Mutations in a minibinder against the TopBP1-A BRCT domain

The target is a BRCT domain of DNA topoisomerase 2-binding protein 1-A from Xenopus laevis.

Target sequence: EGSTPLRECVLSVSQFMGAERDSLVYLAGLLGAKVQEFFVRKANPKKGMFASTHLVLKDAEGSKYEAAKKWNLPAVTMNWLLQCARTGRKADEDSYLV

Starting binder sequence: MLTKEELQEIFNEVKDQVIEQLLIGDIDPDELVNQFFPYLKTDVPPSQHPEALKIYRKAIKELKKEVKKRKQ

Modelled complex:
Amino acid sequence: EGSTPLRECVLSVSQFMGAERDSLVYLAGLLGAKVQEFFVRKANPKKGMFASTHLVLKDAEGSKYEAAKKWNLPAVTMNWLLQCARTGRKADEDSYLV
Amino acid sequence: MLTKEELQEIFNEVKDQVIEQLLIGDIDPDELVNQFFPYLKTDVPPSQHPEALKIYRKAIKELKKEVKKRKQ
Repeated sequence: EGSTPLRECVLSVSQFMGAERDSLVYLAGLLGAKVQEFFVRKANPKKGMFASTHLVLKDAEGSKYEAAKKWNLPAVTMNWLLQCARTGRKADEDSYLV
Repeated sequence: MLTKEELQEIFNEVKDQVIEQLLIGDIDPDELVNQFFPYLKTDVPPSQHPEALKIYRKAIKELKKEVKKRKQ
């Protein structure tokens, strides 16, 4: 729906490198998401840090993955983002969990 | 040019977010510093970035020990 279906989302994109990472970041931005490398539970407005809403990663491992589990935030594969782009709508995260 | 104390005060501005990560588990100090340092770069003179990074890695190592002790 609309041109910015992910406007409420703050993504951390992890375990991707080079052109693949750049493409995912670009696509997320087109869909209205913020991409924030620092995976953050509590916002820090004075430093411009937003609370993270999604972790996008390849494998179910690493410190950010453990944080996502502890904080009950969805950890999804890149296919979640691709599906959002295909439909123009925010896809169900549960279908794309790592 | 900033003193070591002033560099530490800058780190303290993001300390809560750093502690939240350390409470989850064992994380490489370099990995954690690389995540938050971009938010501090404009507060630290460019000539002091290498020094600041060393101080922040050390501060993280010390916080890791403190967090582990408190969990026990």

All structures and binding effects described here are computed, and none is measured.

Given serine in place of binder Glu31, the mutant is expected to roughly equal the starting design in binding the target. Glu31, in helix 2, hydrogen-bonds to target Ser63, whereas serine makes no lasting contact. That bond appears dispensable, and the starting design remains the incumbent, the best design so far.

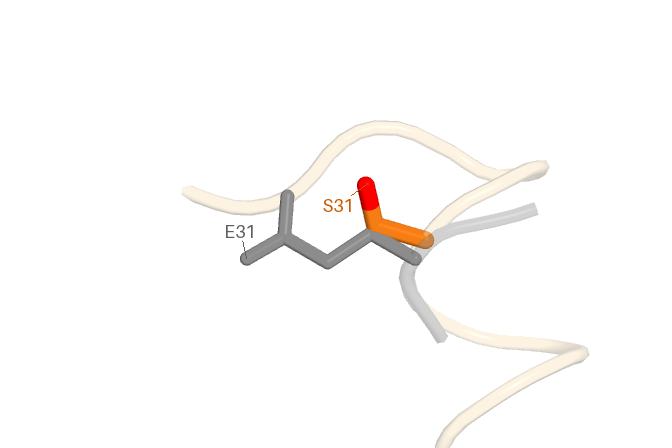
Serine (orange) in place of Glu31 (gray), with the old binder overlaid on the new pose and no target residue (otherwise blue) near enough to draw. These views use one predicted model apiece and draw its polar contacts as dashes; the discussion ignores those that don't recur across predictions.

The mutant with phenylalanine in place of Leu40 is predicted to bind less avidly than the incumbent. Leu40, in helix 2, rests against target Lys47, a contact the bulkier ring does not keep. A new salt bridge from binder Asp16 to target Lys42 apparently fails to compensate.

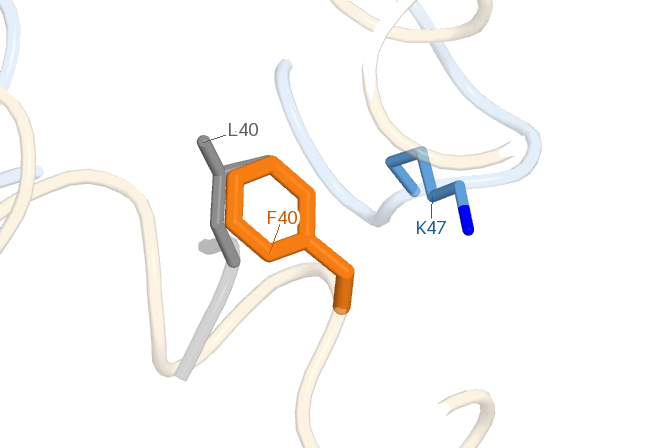
Phenylalanine in place of Leu40, shown with target Lys47.

Modeling suggests that, with tyrosine in place of Glu13, the binder loses much of its affinity. Glu13, in helix 1, forms a salt bridge with target Lys47 and a backbone hydrogen bond to target Asn44. The mutant cannot be placed reliably on the target, but loss of the negative charge beside the lysine is a plausible cause.

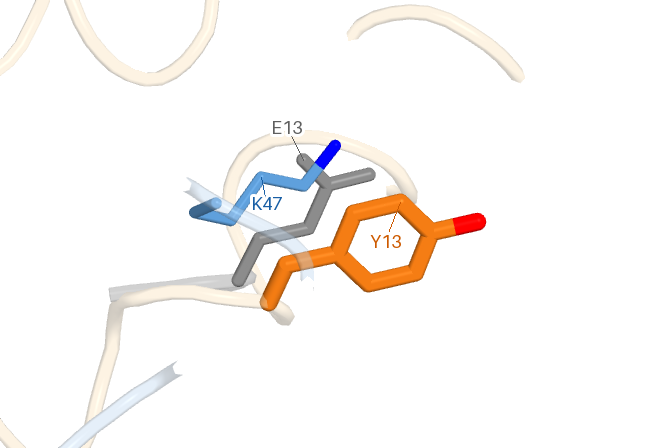
Tyrosine in place of Glu13, shown with target Lys47.

With histidine in place of both Gln17 and Glu31, the binder is predicted to underperform the incumbent. Gln17, in helix 1, lies against target Phe38, Val40, Asn44 and Met49 and hydrogen-bonds to Asn44 and the Lys42 backbone. The mutant's binding geometry is uncertain. Since position 31 tolerates serine, suspicion falls on the ring at 17, although neither histidine is tested alone.

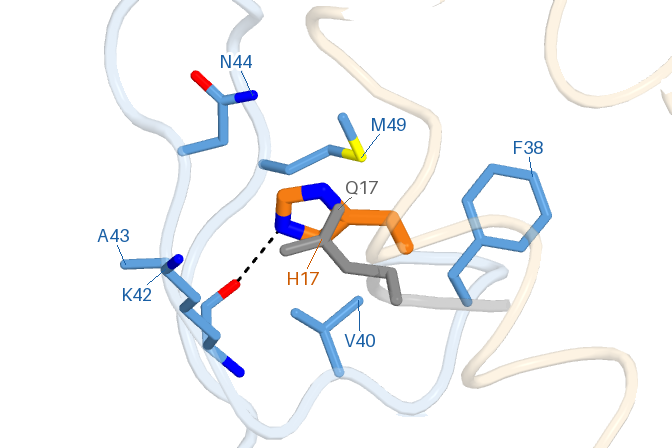
Histidine in place of Gln17, among target Phe38, Val40, Lys42, Asn44 and Met49.

Given asparagine in place of Gln17, the mutant is expected to surpass the incumbent in binding the target. The shorter amide keeps the hydrogen bonds to target Asn44 and the Lys42 backbone and still touches Met49, while giving up packing against Phe38, Val40 and Asn44. Binder Asp16 also gains a salt bridge to target Lys42. Making the same hydrogen bonds with a less flexible side chain may be the advantage. Asn17 is carried forward.

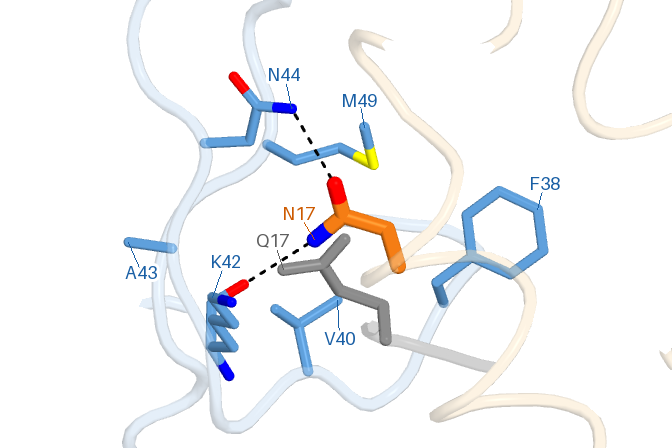
Asparagine in place of Gln17, among target Phe38, Val40, Lys42, Asn44 and Met49.

The mutant with alanine in place of Glu20 and glutamate in place of Leu40 is predicted to bind far less avidly than the incumbent. Glu20, in helix 1, hydrogen-bonds to the backbone of target Arg41 and Lys42, while Leu40 only grazes target Lys47. No dependable complex emerges. Alanine lacks a hydrogen-bonding side chain, and glutamate puts charge at a hydrophobic position, so either could be responsible.

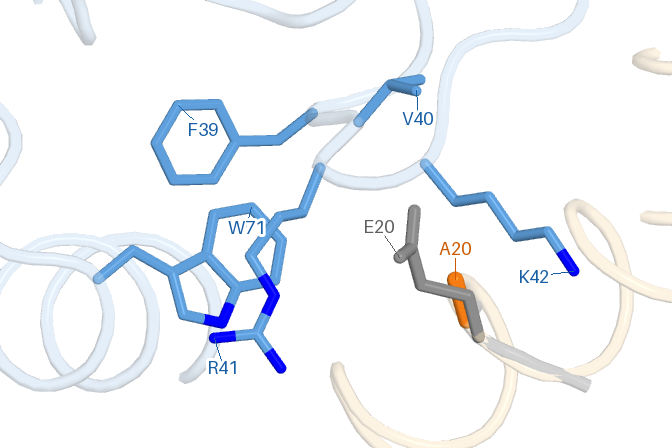
Alanine in place of Glu20, overlaid on the earlier pose near target Phe39, Arg41, Lys42 and Trp71.

Modeling suggests that, with lysine in place of Glu13 and tyrosine in place of Phe36, affinity drops sharply. Lysine reverses the charge facing target Lys47, and tyrosine adds a hydroxyl where Phe36, in helix 2, meets the nonpolar target residues Phe38 and Met49. Both could be unfavorable, but the mutant's placement is unreliable and their effects cannot be separated.

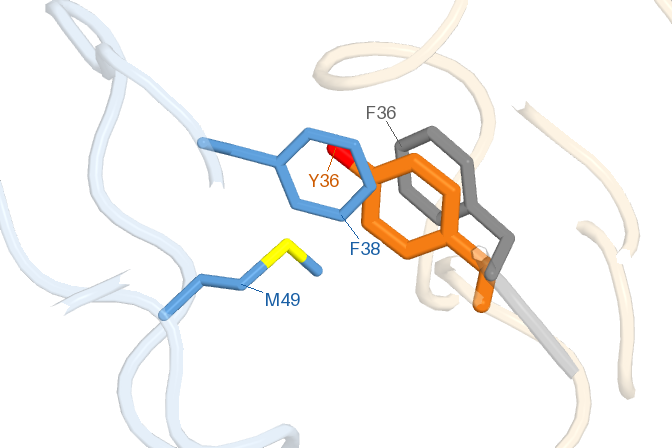
Tyrosine in place of Phe36, overlaid on the earlier pose beside target Phe38 and Met49.

With threonine in place of Asn17 and arginine in place of Asp43, the binder is predicted to underperform the incumbent by a wide margin. Threonine removes the amide that bonds to target Lys42 and Asn44. Arginine puts a positive charge where Asp43, in helix 2, pairs with target Lys47. The new contacts are unresolved, so lost hydrogen bonds and repulsion both remain possible explanations.

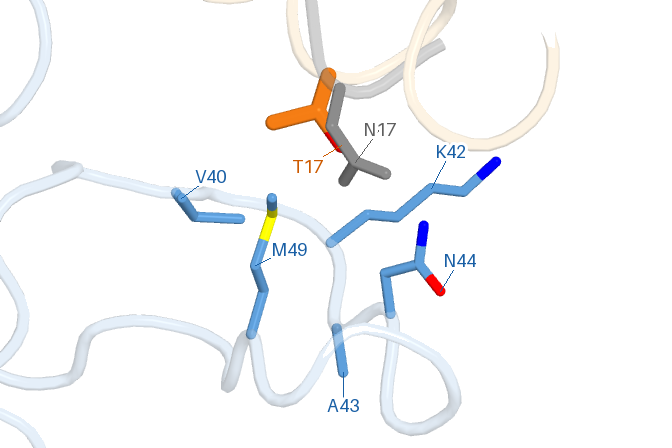
Threonine in place of Asn17, among target Val40, Lys42, Asn44 and Met49.

Given glutamate in place of Asp16 and phenylalanine in place of Ile24, the mutant is expected to fall far short of the incumbent. In helix 1, Asp16 pairs with target Lys42 and Ile24 sits against target Ser63 and Trp71. The model finds no convincing arrangement for the mutant. Glutamate preserves the charge, so crowding by the ring seems the likelier problem, though it is not isolated.

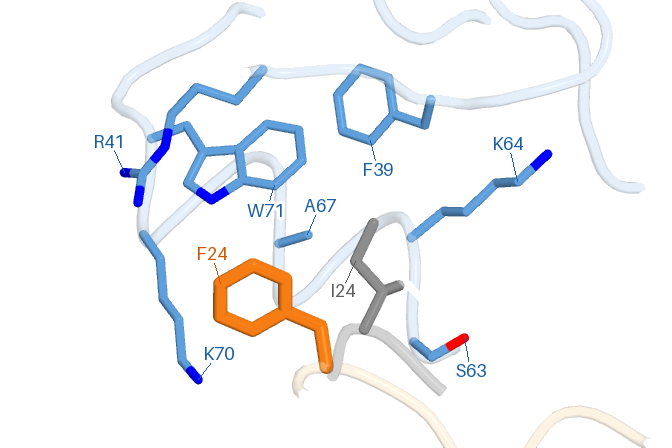
Phenylalanine in place of Ile24, overlaid on the earlier pose near target Ser63, Ala67, Lys70 and Trp71.

The mutant with serine in place of Gly25 and methionine in place of Phe36 is predicted to bind far less avidly than the incumbent. In the binder's loop, Ser25 and Ile27 settle against target Ser63, which Gly25 only brushes, and elsewhere Asn17 reaches target Phe38. Met36 keeps target Phe38 but loses Met49, binder Gln21 leaves Phe38, and the Asp16 salt bridge disappears. Losing the aromatic ring may outweigh the gains, but the blame cannot be assigned to one mutation.

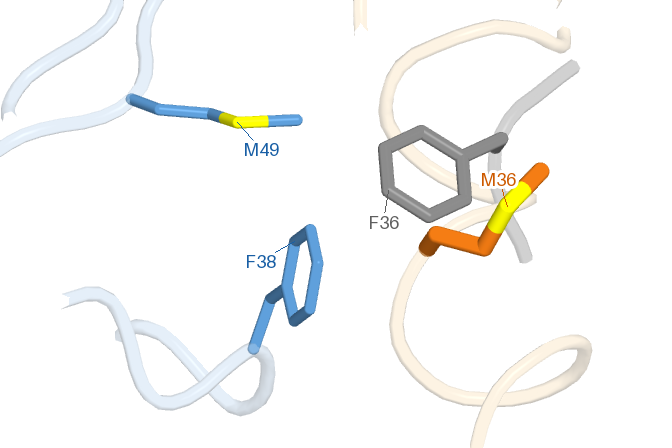
Methionine in place of Phe36, beside target Phe38 and Met49.

Modeling suggests that, with arginine in place of Gln35, the binder loses a great deal of affinity. Gln35, in helix 2, lies against target Phe38, and the arginine's contacts cannot be established. A long cationic side chain may be poorly suited to a site already rich in lysine.

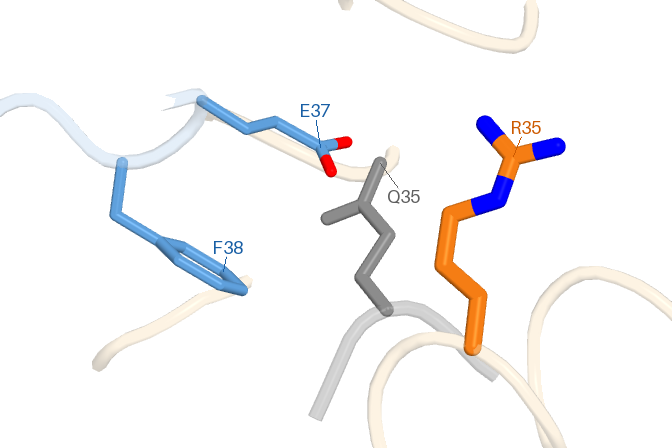
Arginine in place of Gln35, beside target Glu37 and Phe38.

With glycine in place of Leu40, the binder is predicted to underperform the incumbent severely. The leucine's marginal contact with target Lys47 does not explain so large a loss, and the mutant has no well-defined binding geometry. Glycine may destabilize helix 2 or remove packing within the binder.

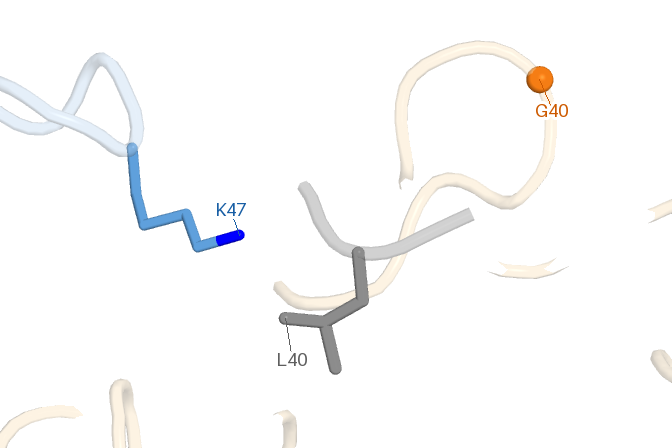
Glycine in place of Leu40, overlaid on the earlier pose near target Lys47.

Given leucine in place of Met1, the mutant is expected to bind about as well as the incumbent. Neither residue engages the target steadily from the binder's amino terminus, which fits the neutral result. Met1 is retained.

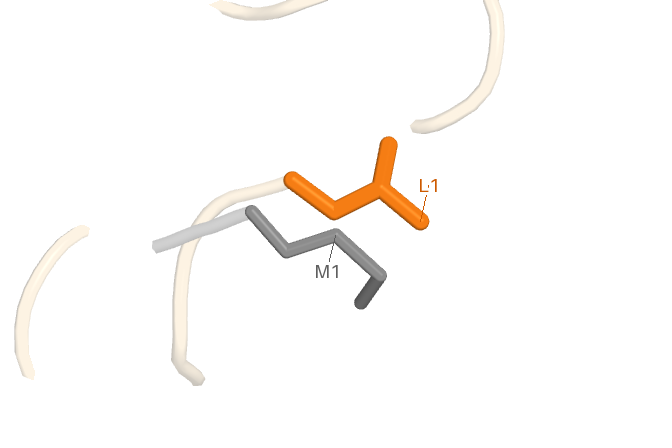
Leucine in place of Met1, with no target residue near enough to draw.

The mutant with glutamate in place of Asn17 and valine in place of Ile24 is predicted to bind more avidly than the incumbent. Glu17 keeps the hydrogen bond to target Asn44 and packs against Phe38 and Val40, but loses Met49 and the bond to the Lys42 backbone. Val24 fits against the target helix at Glu66, Ala67, Lys70 and Trp71. Binder Glu20 gains a salt bridge to target Arg41, and binder Ile27 and Glu31 reach target Ser63, while binder Val14 and Asp16 release target Lys47 and Lys42, respectively. This comparison credits only the pair, and both mutations are carried forward.

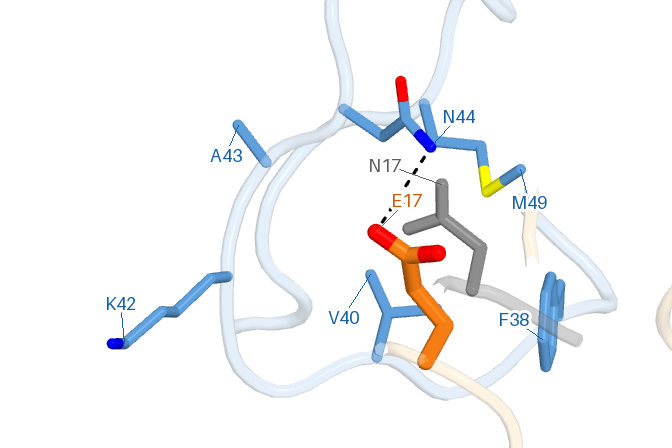
Glutamate in place of Asn17, among target Phe38, Val40, Lys42, Asn44 and Met49.

Modeling suggests that, with aspartate in place of Glu17 and asparagine in place of Glu31, affinity falls steeply. Both side chains become shorter, which could break their respective hydrogen bonds to target Asn44 and Ser63, although no trustworthy complex confirms this. Length alone is an unlikely explanation at 17, where asparagine is accepted, but aspartate also lacks the amide's hydrogen-bond donor.

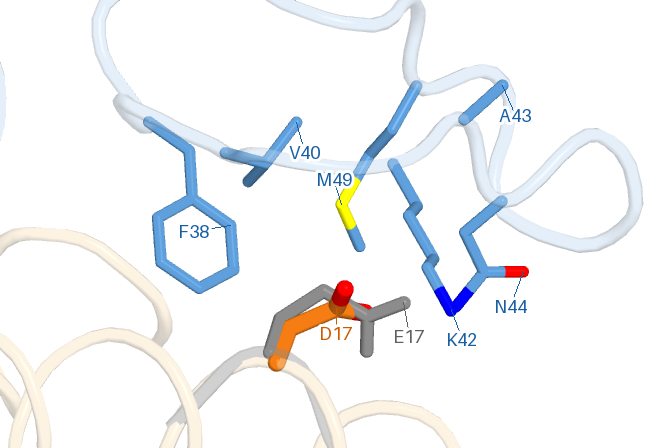
Aspartate in place of Glu17, overlaid on the earlier pose among target Phe38, Val40, Lys42 and Asn44.

With isoleucine in place of Val24, the binder is predicted to underperform the incumbent greatly. Both residues touch target Glu66, Ala67, Lys70 and Trp71, so the contacts do not explain the difference. This reversal does isolate valine as beneficial alongside Glu17, perhaps because the smaller side chain seats more easily against the target helix.

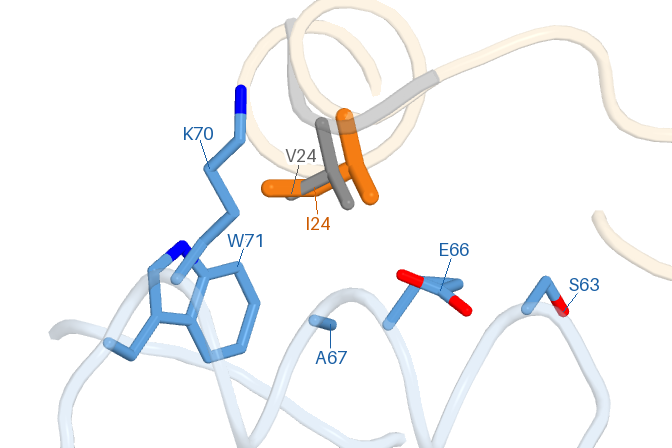
Isoleucine in place of Val24, beside target Ser63, Glu66, Ala67, Lys70 and Trp71.

Given tyrosine in place of Glu17 and asparagine in place of Ile27, the mutant is expected to fall well short of the incumbent. Its position on the target is uncertain. Tyrosine may be too large for the space by target Phe38, Val40 and Asn44, and asparagine may forfeit the packing of Ile27 against target Ser63.

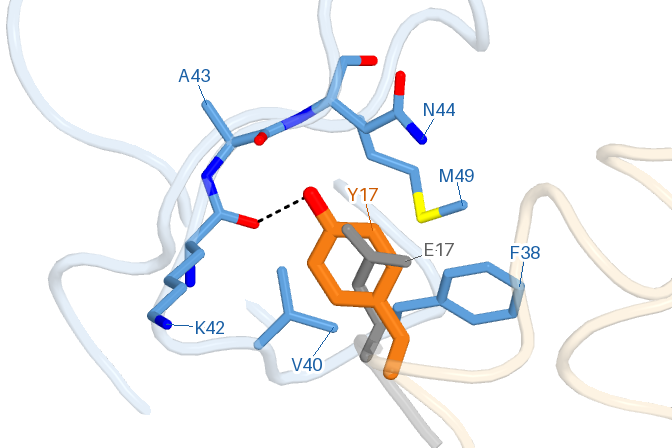
Tyrosine in place of Glu17, among target Phe38, Val40, Lys42, Asn44 and Met49.

The mutant with asparagine in place of Glu17 and serine in place of Gly25 is predicted to bind more avidly than the incumbent. Asn17 restores the hydrogen bond to the target's Lys42 backbone while keeping Phe38, Val40 and the bond to Asn44. Ser25 lies against target Ser63 and Glu66, where glycine has no stable contact. Binder Val24 loses target Glu66, and binder Glu31 loses target Ser63. Both mutations are kept, and either may supply the gain. Serine's acceptance here hints that methionine is the liability in the earlier pairing of Ser25 with Met36.

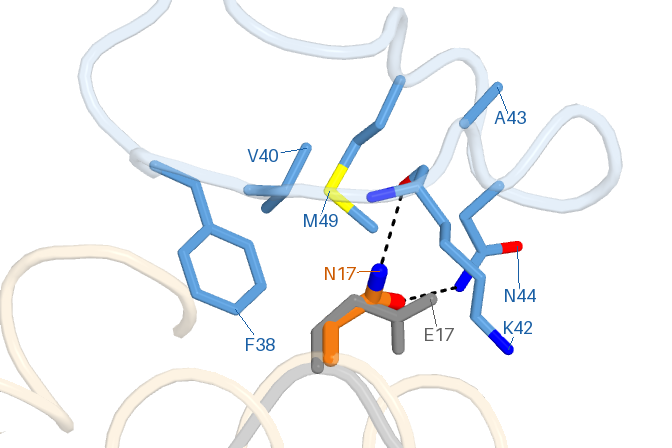
Asparagine in place of Glu17, among target Phe38, Val40, Lys42, Asn44 and Met49.

Modeling suggests that, with tryptophan in place of both Gln35 and Phe36, the binder suffers a large loss of affinity. Both original residues press on target Phe38, and Gln35 also touches target Lys64 and hydrogen-bonds to the target's Phe39 backbone. The mutant yields no reliable complex, possibly because the bulky rings crowd this patch or because the glutamine's bond is lost.

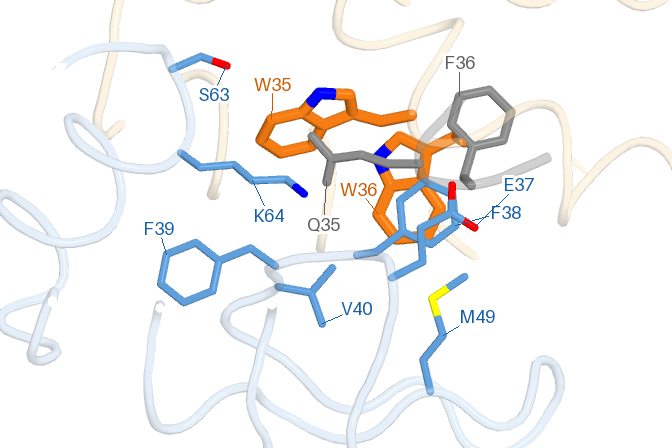
Tryptophan in place of Gln35 and Phe36, near target Glu37, Phe38, Phe39, Met49 and Lys64.

The best design overall carries asparagine in place of Gln17, valine in place of Ile24 and serine in place of Gly25. It is predicted to bind far better than the starting design, and its interface is modeled with confidence.

Final binder sequence: MLTKEELQEIFNEVKDNVIEQLLVSDIDPDELVNQFFPYLKTDVPPSQHPEALKIYRKAIKELKKEVKKRKQ

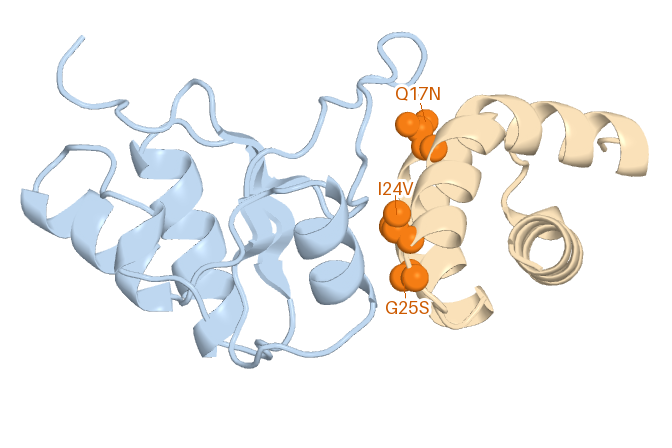
The final complex, with the target pale blue, the binder pale orange and side chains that differ from the start as orange spheres.

The predictions favor a binder that meets the target's basic loop with acidic side chains: Glu13 and Asp43 by target Lys47, and Glu20 by target Arg41 and Lys42. At binder position 17 they favor a compact amide that bonds to target Asn44 and the Lys42 backbone, although glutamate also serves alongside Val24. Against the target helix they favor a small hydrophobic valine at 24, with Ser25 and Ile27 from the binder's loop touching target Ser63. Binder Phe36 and Tyr39 provide aromatic cover for target Phe38 and Met49, while the amides of binder Gln21 and Gln35 bond to the target's Phe39 backbone.

Single mutations argue against tyrosine at 13, arginine at 35, isoleucine at 24 alongside Glu17, and phenylalanine or glycine at 40, where leucine is preferred despite little target contact. Paired mutations argue, less directly, against positive charge facing target Lys47, rings at 17 or 24, removal of the acid at 20 and replacement of Phe36.